The target is TusD from Buchnera aphidicola, a subunit of a sulfurtransferase complex. Its binding site combines the edge of the C-terminal strand, a largely hydrophobic surface on the helix preceding that strand, and a patch on the N-terminal helix.

Target sequence: MQYTILVTGPIYGTQNSISSFLFVKSLIKKKHIVRSIFFYADGVYNANIMSSPNYNEIDLLKFWKKISIENNIILKLCIGSSIKRGLIIKNLVKKKGILTRNVDENFKSMGLLELSKDIILSDRVVQF

Starting minibinder, 76 residues: QPGPKVVPSPWKDDPEKRAIAEKYLKLIEENPDDEEKQAEYMDQMLKALQEYVQANAEKFGEMDAEIEEELDQYLQ

Computed backbone of the complex, before any changes:
């Protein structure tokens, strides 16, 4: 079956993101197709290269990158949710300098129209 | 504590679920420059799909068992 995975919780501090990663890993093991992983609302914090796990937390950003590359799964990042939360999705020139991109390069910035199409084209949508 | 919310059956094989999704897709397409409205319509779509699944839980229960078994392996 084809799945779209919607991640709405932050990278740490809740179970949303780790649960979604483990579920994606299980889907791949069972030979399901993960069409895309879409990071929406607070889920966009998963893409922030400045996030730092505590000593007892896994480096989930590293695991997202690995699972994406190894399985050709697109990590989709909501543009609006990112901007609203202060994520810099591309380098910006400002009056007092350059705001450097703080989003990992493996995350592709997308609009909600793309998420709508993923929902329509997938067999299942699972929200975390 | 958050848990997964599942839309367990293929929308293309369920005309009513498909109609819900297409309604909100059209609303999003009609507002290409208004991201706040797009987010509003996306949230409404997700809620309507969840309510549809809940109202038809017996229809979709068999497909949830596979997902529940996988999650139980990782949540134990």
């Amino acid at each position: 079956m084809q799945y779209t995975i919607l991640v709405t919780g932050p990278i740490y501090g809740t179970q949303n993101s780790i649960s979604s990663f483990l579920f994606v890993k299980s889907l791949i093991k069972k030979k399901h197709i993960v069409r895309s992983i879409f990071f929406y609302a607070d889920g966009v914090y998963n893409a922030n290269i400045m996030s730092s796990p505590n000593y007892n937390e896994i480096d989930l950003l590293k695991f997202w990158k690995k699972i994406s590359i190894e399985n050709n799964i697109i990590l989709k990042l909501c543009i609006g949710s990112s901007i609203k939360r202060g994520l810099i999705i591309k380098n910006l020139v400002k009056k007092k300098g350059i705001l450097t991109r703080n989003v990992d390069e493996n995350f592709k910035s997308m609009g909600l129209l793309e998420l709508s199409k993923d929902i329509i084209l997938s067999d299942r949508v699972v929200q975390f | 504590q958050p848990g997964p919310k599942v839309v367990p059956s293929p929308w293309k094989d369920d005309p009513e679920k498909r109609a819900i999704a297409e309604k909100y897709l059209k609303l999003i397409e009609e507002n290409p420059d208004d991201e706040e409205k797009q987010a509003e319509y996306m949230d409404q779509m997700l809620k309507a799909l969840q309510e549809y699944v809940q109202a038809n839980a017996e229809k979709f229960g068999e497909m949830d068992a596979e997902i529940e078994e996988e999650l139980d392996q990782y949540l134990q």

All structures and binding outcomes here are computed predictions, and none has been measured.

The starting binder pairs its N-terminal segment with the TusD strand at V125 and Q127. Its two helices cover target L112 through I120, with helix 2 also reaching target L6 and Y40, and its tail runs past target R124, F23 and K30. Every change is made in the binder, and each variant is compared with the current lead, initially this design.

L71V+L75I alters two tail leucines: L71 rests on target F23, and L75 grazes target S19. The variant ranks about the same and is not kept. Both replacements retain those contacts, suggesting some freedom in the shape of these aliphatic side chains.

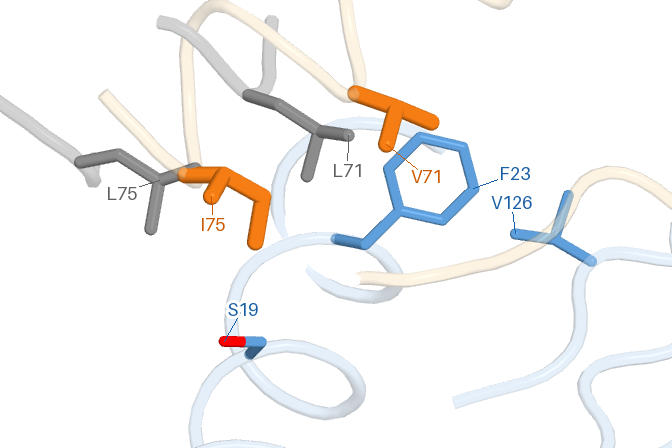
L71V+L75I near target S19, F23 and V126, with old side chains gray, new ones orange and target residues blue. Each close-up shows one of several predicted models, with close polar atoms joined by dashes; the discussion ignores those that don't recur across predictions.

M45R+L46D puts charges into helix 2, where M45 lies against target S116 and I119, and L46 against target L6. The pair is predicted to destabilize the complex. The binder can no longer be placed reliably, plausibly because burying charges on this mostly nonpolar surface costs them their hydration with little in return.

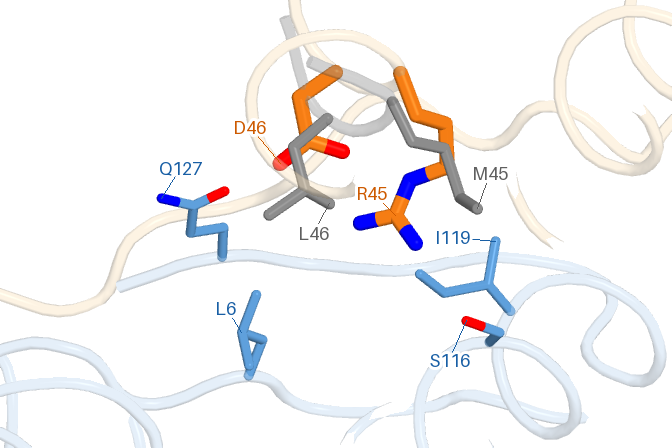
M45R+L46D laid onto the earlier pose, with target L6, S116, I119 and Q127.

In K17R+D43E, both charges are conserved. K17 in helix 1 has no persistent partner, while D43 in helix 2 hydrogen-bonds to target Y40. The modelled interaction is essentially unchanged, so the starting design stays. R17 only brushes target I119 and S122, and E43 keeps the hydrogen bond, which apparently accepts either length of acid.

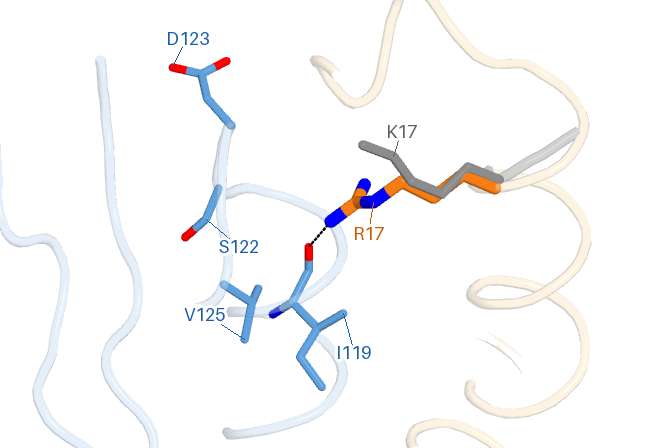
K17R beside target I119, S122, D123 and V125.

L25Y+L49K replaces a helix 1 leucine seated on target L113, S116 and I120, and a helix 2 leucine at the fringe of target I119. It ranks worse, and no dependable binding mode emerges. The tyrosine may be too bulky, or the lysine poorly suited to its nonpolar neighbour.

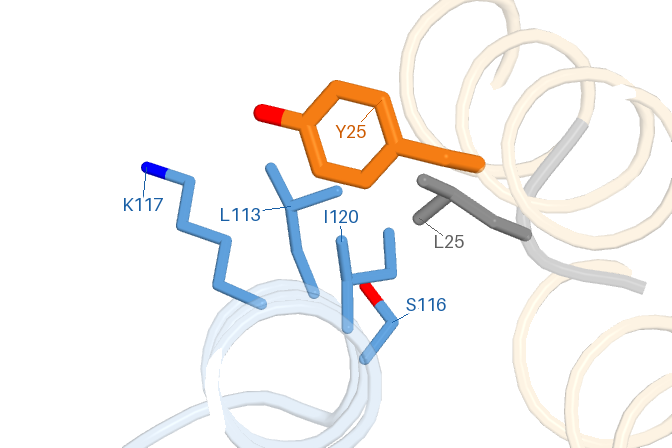
L25Y with target L113, S116, K117 and I120.

L46N+I67M changes the residue contacting target L6, along with a tail isoleucine lying against target F23 and R124. The result is a predicted loss, with the binder's placement uncertain. Asparagine is close to leucine in size, so its polarity is a reasonable suspect, although the more flexible methionine could contribute.

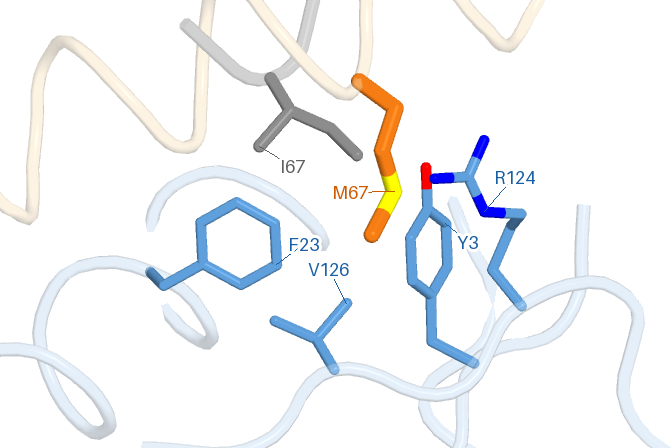
I67M among target Y3, F23, R124 and V126.

K5V+L25A changes K5, whose backbone hydrogen-bonds to that of target Q127, and shortens the leucine on target L113, S116 and I120. This variant ranks far better and becomes the current lead. V5 keeps the backbone bond, while A25 only skims its old partners. Binder I28 now reaches target L112 and binder E70 reaches target F23, though binder V7 loses its packing against target V125. A small residue at 25 may let helix 1 settle more comfortably, and valine favors the extended backbone used in strand pairing, but neither change is tested alone.

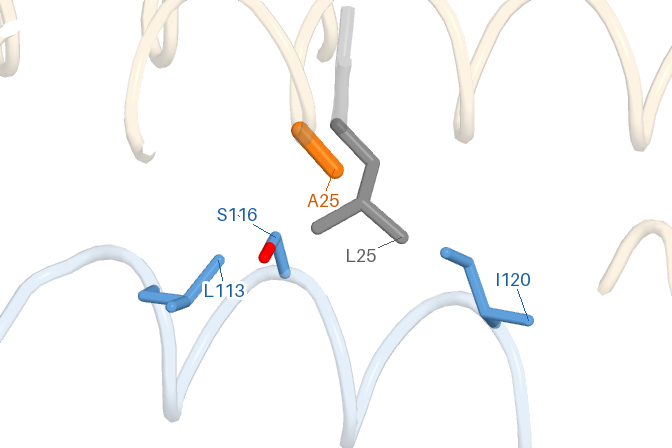
L25A facing target L113, S116 and I120.

V5T+A21M+A39K+L46H spans much of the interface. V5 and A39 use their backbones to bond with target Q127 and Y40 respectively, A21 sits on target I120, and L46 on target L6. The combination is expected to reduce affinity sharply. It yields no trustworthy pose, so the cause is unclear, but once again a more polar residue at 46 accompanies a loss.

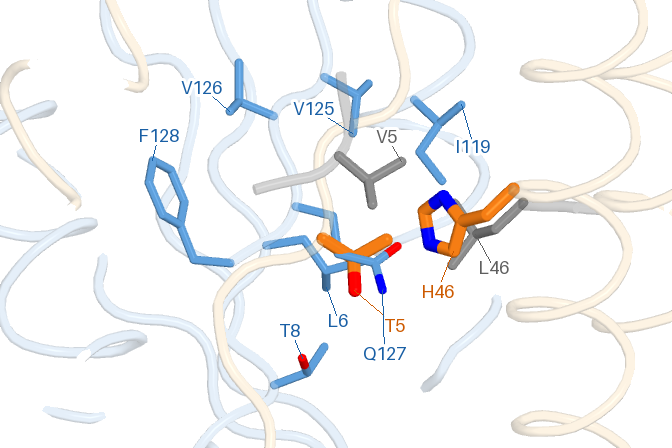
L46H and V5T laid onto the earlier pose, with target residues including L6, I119 and Q127.

V5A+P8D trims the valine paired with target Q127 and replaces a strand proline that just reaches target V125. There is no appreciable predicted gain or loss, and the current lead stands. A5 preserves the backbone bond, and D8 leans against target R124. Valine therefore seems dispensable at 5, unless the two changes offset each other.

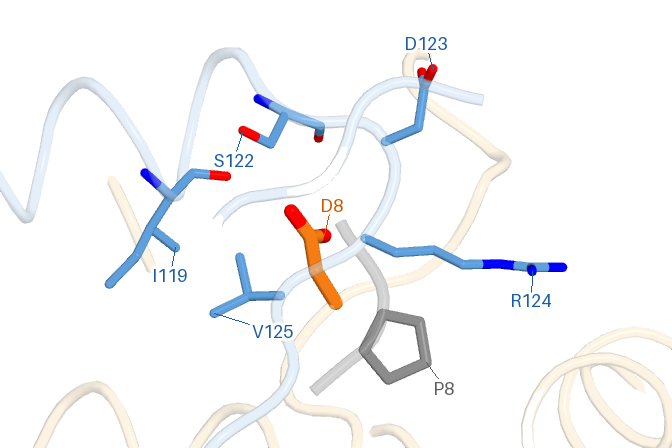
P8D near target I119 and S122 through V125.

M42F+F60Y+E66Q+L75M includes a central helix 2 methionine, surrounded by target Y40, L112, L115, S116 and I119. F60 has no stable contact, while E66 and L75 lightly touch target H32 and S19. The modelled interaction gets weaker. F42 reaches target L6 and Q66 hydrogen-bonds to target R124, but binder A39 loses its bond to target Y40 and binder M45 its packing on target I119. The rigid ring may displace helix 2 where methionine could adapt, though the other changes prevent a firm assignment.

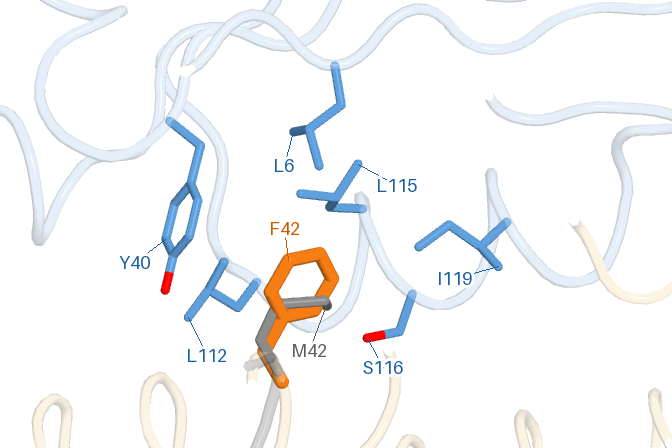
M42F among target L6, Y40, L112, L115, S116 and I119.

Q1I+M42E puts an acid at that same central position and replaces the N-terminal glutamine, which contacts target T14. The predicted loss is large, and the binder finds no convincing placement. A carboxylate buried among the target's leucines and isoleucine is the likelier cause.

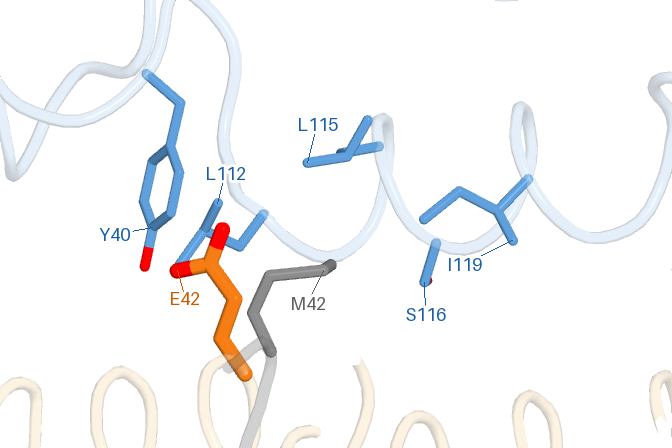
M42E laid onto the earlier pose, with target Y40, L112, L115, S116 and I119.

Q1L+F60Q again replaces the glutamine on target T14, together with the phenylalanine that has no regular target partner. It ranks worse. L1 grazes target N16, and Q60 stays out of contact. These contacts explain little, although F60 might support the binder's own structure.

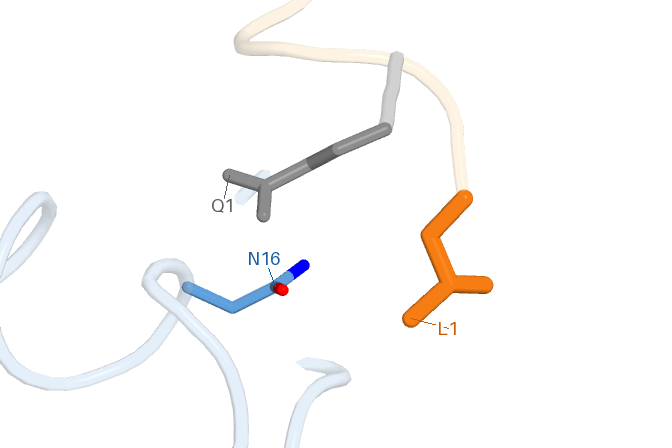
Q1L near target N16, with the old binder laid onto the new pose.

P8L+L75A changes two residues with only glancing contacts, P8 to target V125 and L75 to target S19. The pair is predicted to stabilize the complex greatly and joins K5V+L25A in the current lead. L8 forms a backbone hydrogen bond with target V125 and lays its side chain against target V125 and Q127. Nearby, binder S9 and P10 gain hydrogen bonds to target D123 and R124, while A75 has no lasting contact. Proline lacks an amide hydrogen and restricts the backbone, so replacing it can improve strand pairing. Yet the variant with aspartate here brought no gain, which suggests that leucine's nonpolar side chain matters too. A contribution from L75A cannot be excluded.

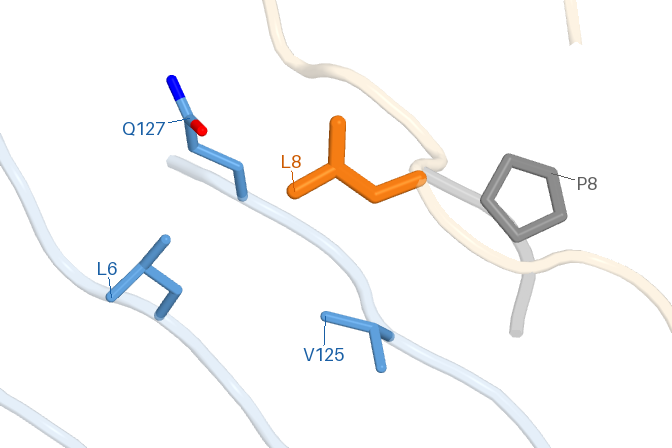
P8L with target L6, V125 and Q127, the old binder laid onto the new pose.

In P4G+A21K+Q50D+E66K, the outgoing P4 brushes target Q127, A21 rests on target I120, Q50 has no consistent partner, and E66 now hydrogen-bonds to target H32. The set is expected to enhance affinity, and all four changes are carried forward. K21 lies along target I119 and I120 and hydrogen-bonds to the I119 backbone. G4 makes only light contact, and neither D50 nor K66 engages the target steadily. Binder V5, W11 and Q38 pick up packing, while the recently gained bonds from binder S9 and P10 disappear. Lysine may suit the end of this target helix, its methylenes covering the isoleucines and its amine meeting a carbonyl, but its share of the gain is not isolated.

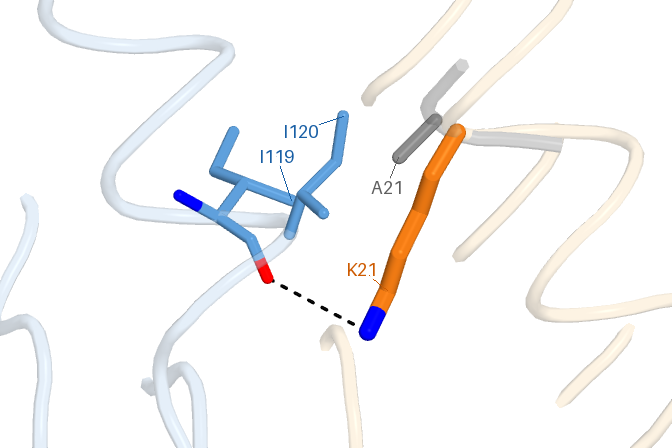
A21K beside target I119 and I120.

Q38F+Y74S adds an aromatic ring where Q38 meets target L112 and removes one that spreads over target S19, L22 and F23. The modelled interaction gets much weaker, leaving no well-defined pose. Serine could hardly cover the nonpolar patch under the tyrosine, and phenylalanine may also crowd the start of helix 2.

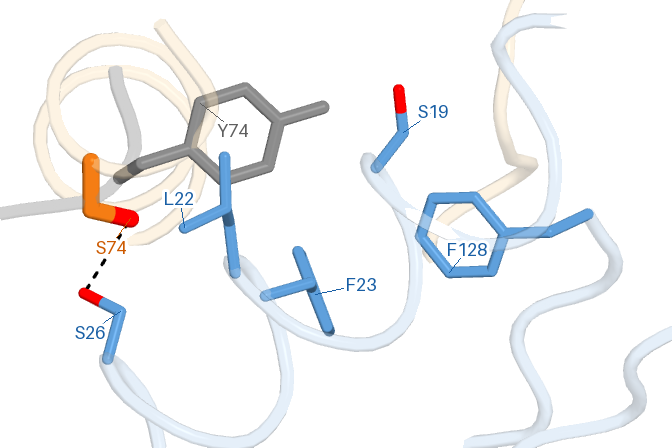
Y74S with target S19, L22, F23, S26 and F128.

P10V+E35R+L49Y+D72A changes three peripheral residues: P10 near target D123 and R124, E35 near target I79 and G80, and L49 near target I119. The fourth, D72, forms a salt bridge with target K30. This variant ranks far worse, and its geometry is too uncertain to read. Alanine cannot make the salt bridge, but added bulk at 35 or 49, or a looser loop at 10, could matter as much.

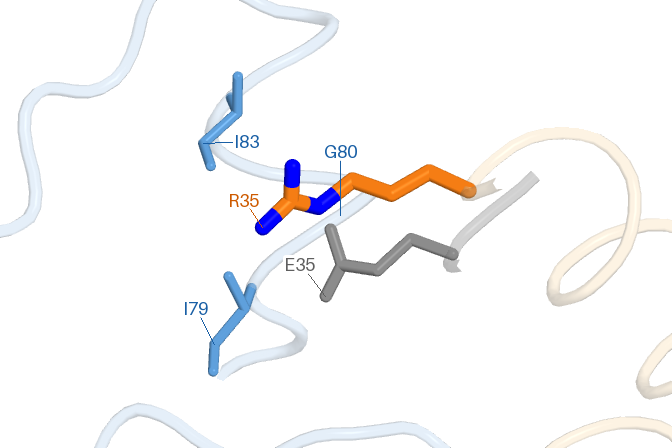
E35R near target I79, G80 and I83.

G3P+P10A+E35P+D64E revisits the light contacts of P10 and E35, replaces a glycine skimming target Q15, N16 and S19, and lengthens an aspartate salt-bridged to target R124. A large predicted loss follows. A10 stays marginally in contact, but P3, P35 and E64 all disengage. Binder I67 also loses target Y3 and R124, and binder W11 loses target M1. The salt bridge may depend on side-chain length, and the new prolines may impose awkward backbone geometry.

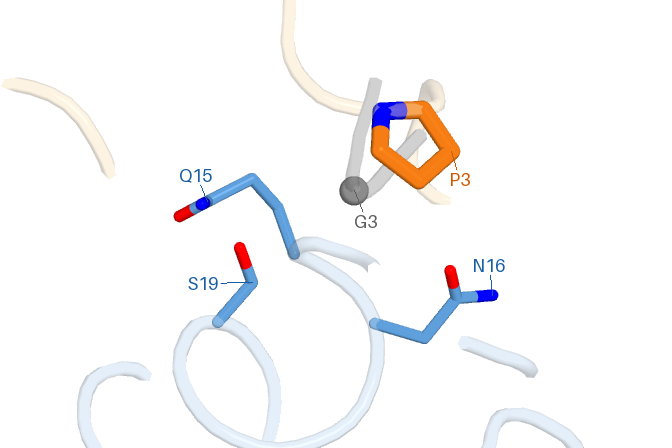
G3P near target Q15, N16 and S19.

The best design overall carries P4G+K5V+P8L+A21K+L25A+Q50D+E66K+L75A. It ranks far better than the start, and its interface is predicted with confidence.

Final sequence: QPGGVVVLSPWKDDPEKRAIKEKYAKLIEENPDDEEKQAEYMDQMLKALDEYVQANAEKFGEMDAKIEEELDQYAQ

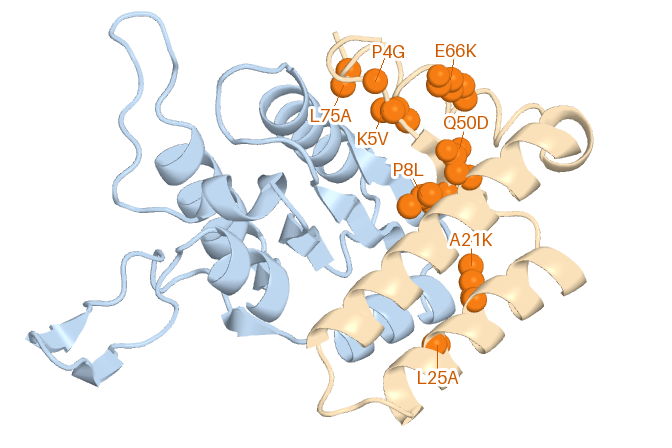
The final complex, with TusD pale blue, the binder pale orange and side chains that differ from the start as orange spheres.

The predictions favor a binder that pairs with the TusD strand at V125 and Q127, here through the backbones of binder V6, L8 and S9. Position 8 fares best with a nonpolar residue that can donate a backbone hydrogen bond, while position 5 accepts valine or alanine. On helix 1, they favor a small side chain at 25 and a long, amine-tipped one at 21. Helix 2 supplies the hydrophobic centre, with flexible, nonaromatic M42, M45 and L46 covering target L6, L112, L115 and I119, and an acid at 43 bonding to target Y40. In the tail, the favored arrangement keeps binder I67, L71 and Y74 around target F23, with binder D64 and E68 paired to target R124 and binder D72 to target K30.

Since the changes always come in groups, the cautions are inferences too. The most consistent is against charged or polar residues in the hydrophobic centre, especially at binder position 46. The predictions also disfavor variants that put aromatic rings at 25, 38, 42 or 49, introduce prolines at 3 and 35, remove the ring at 74, or disturb the tail's salt bridges.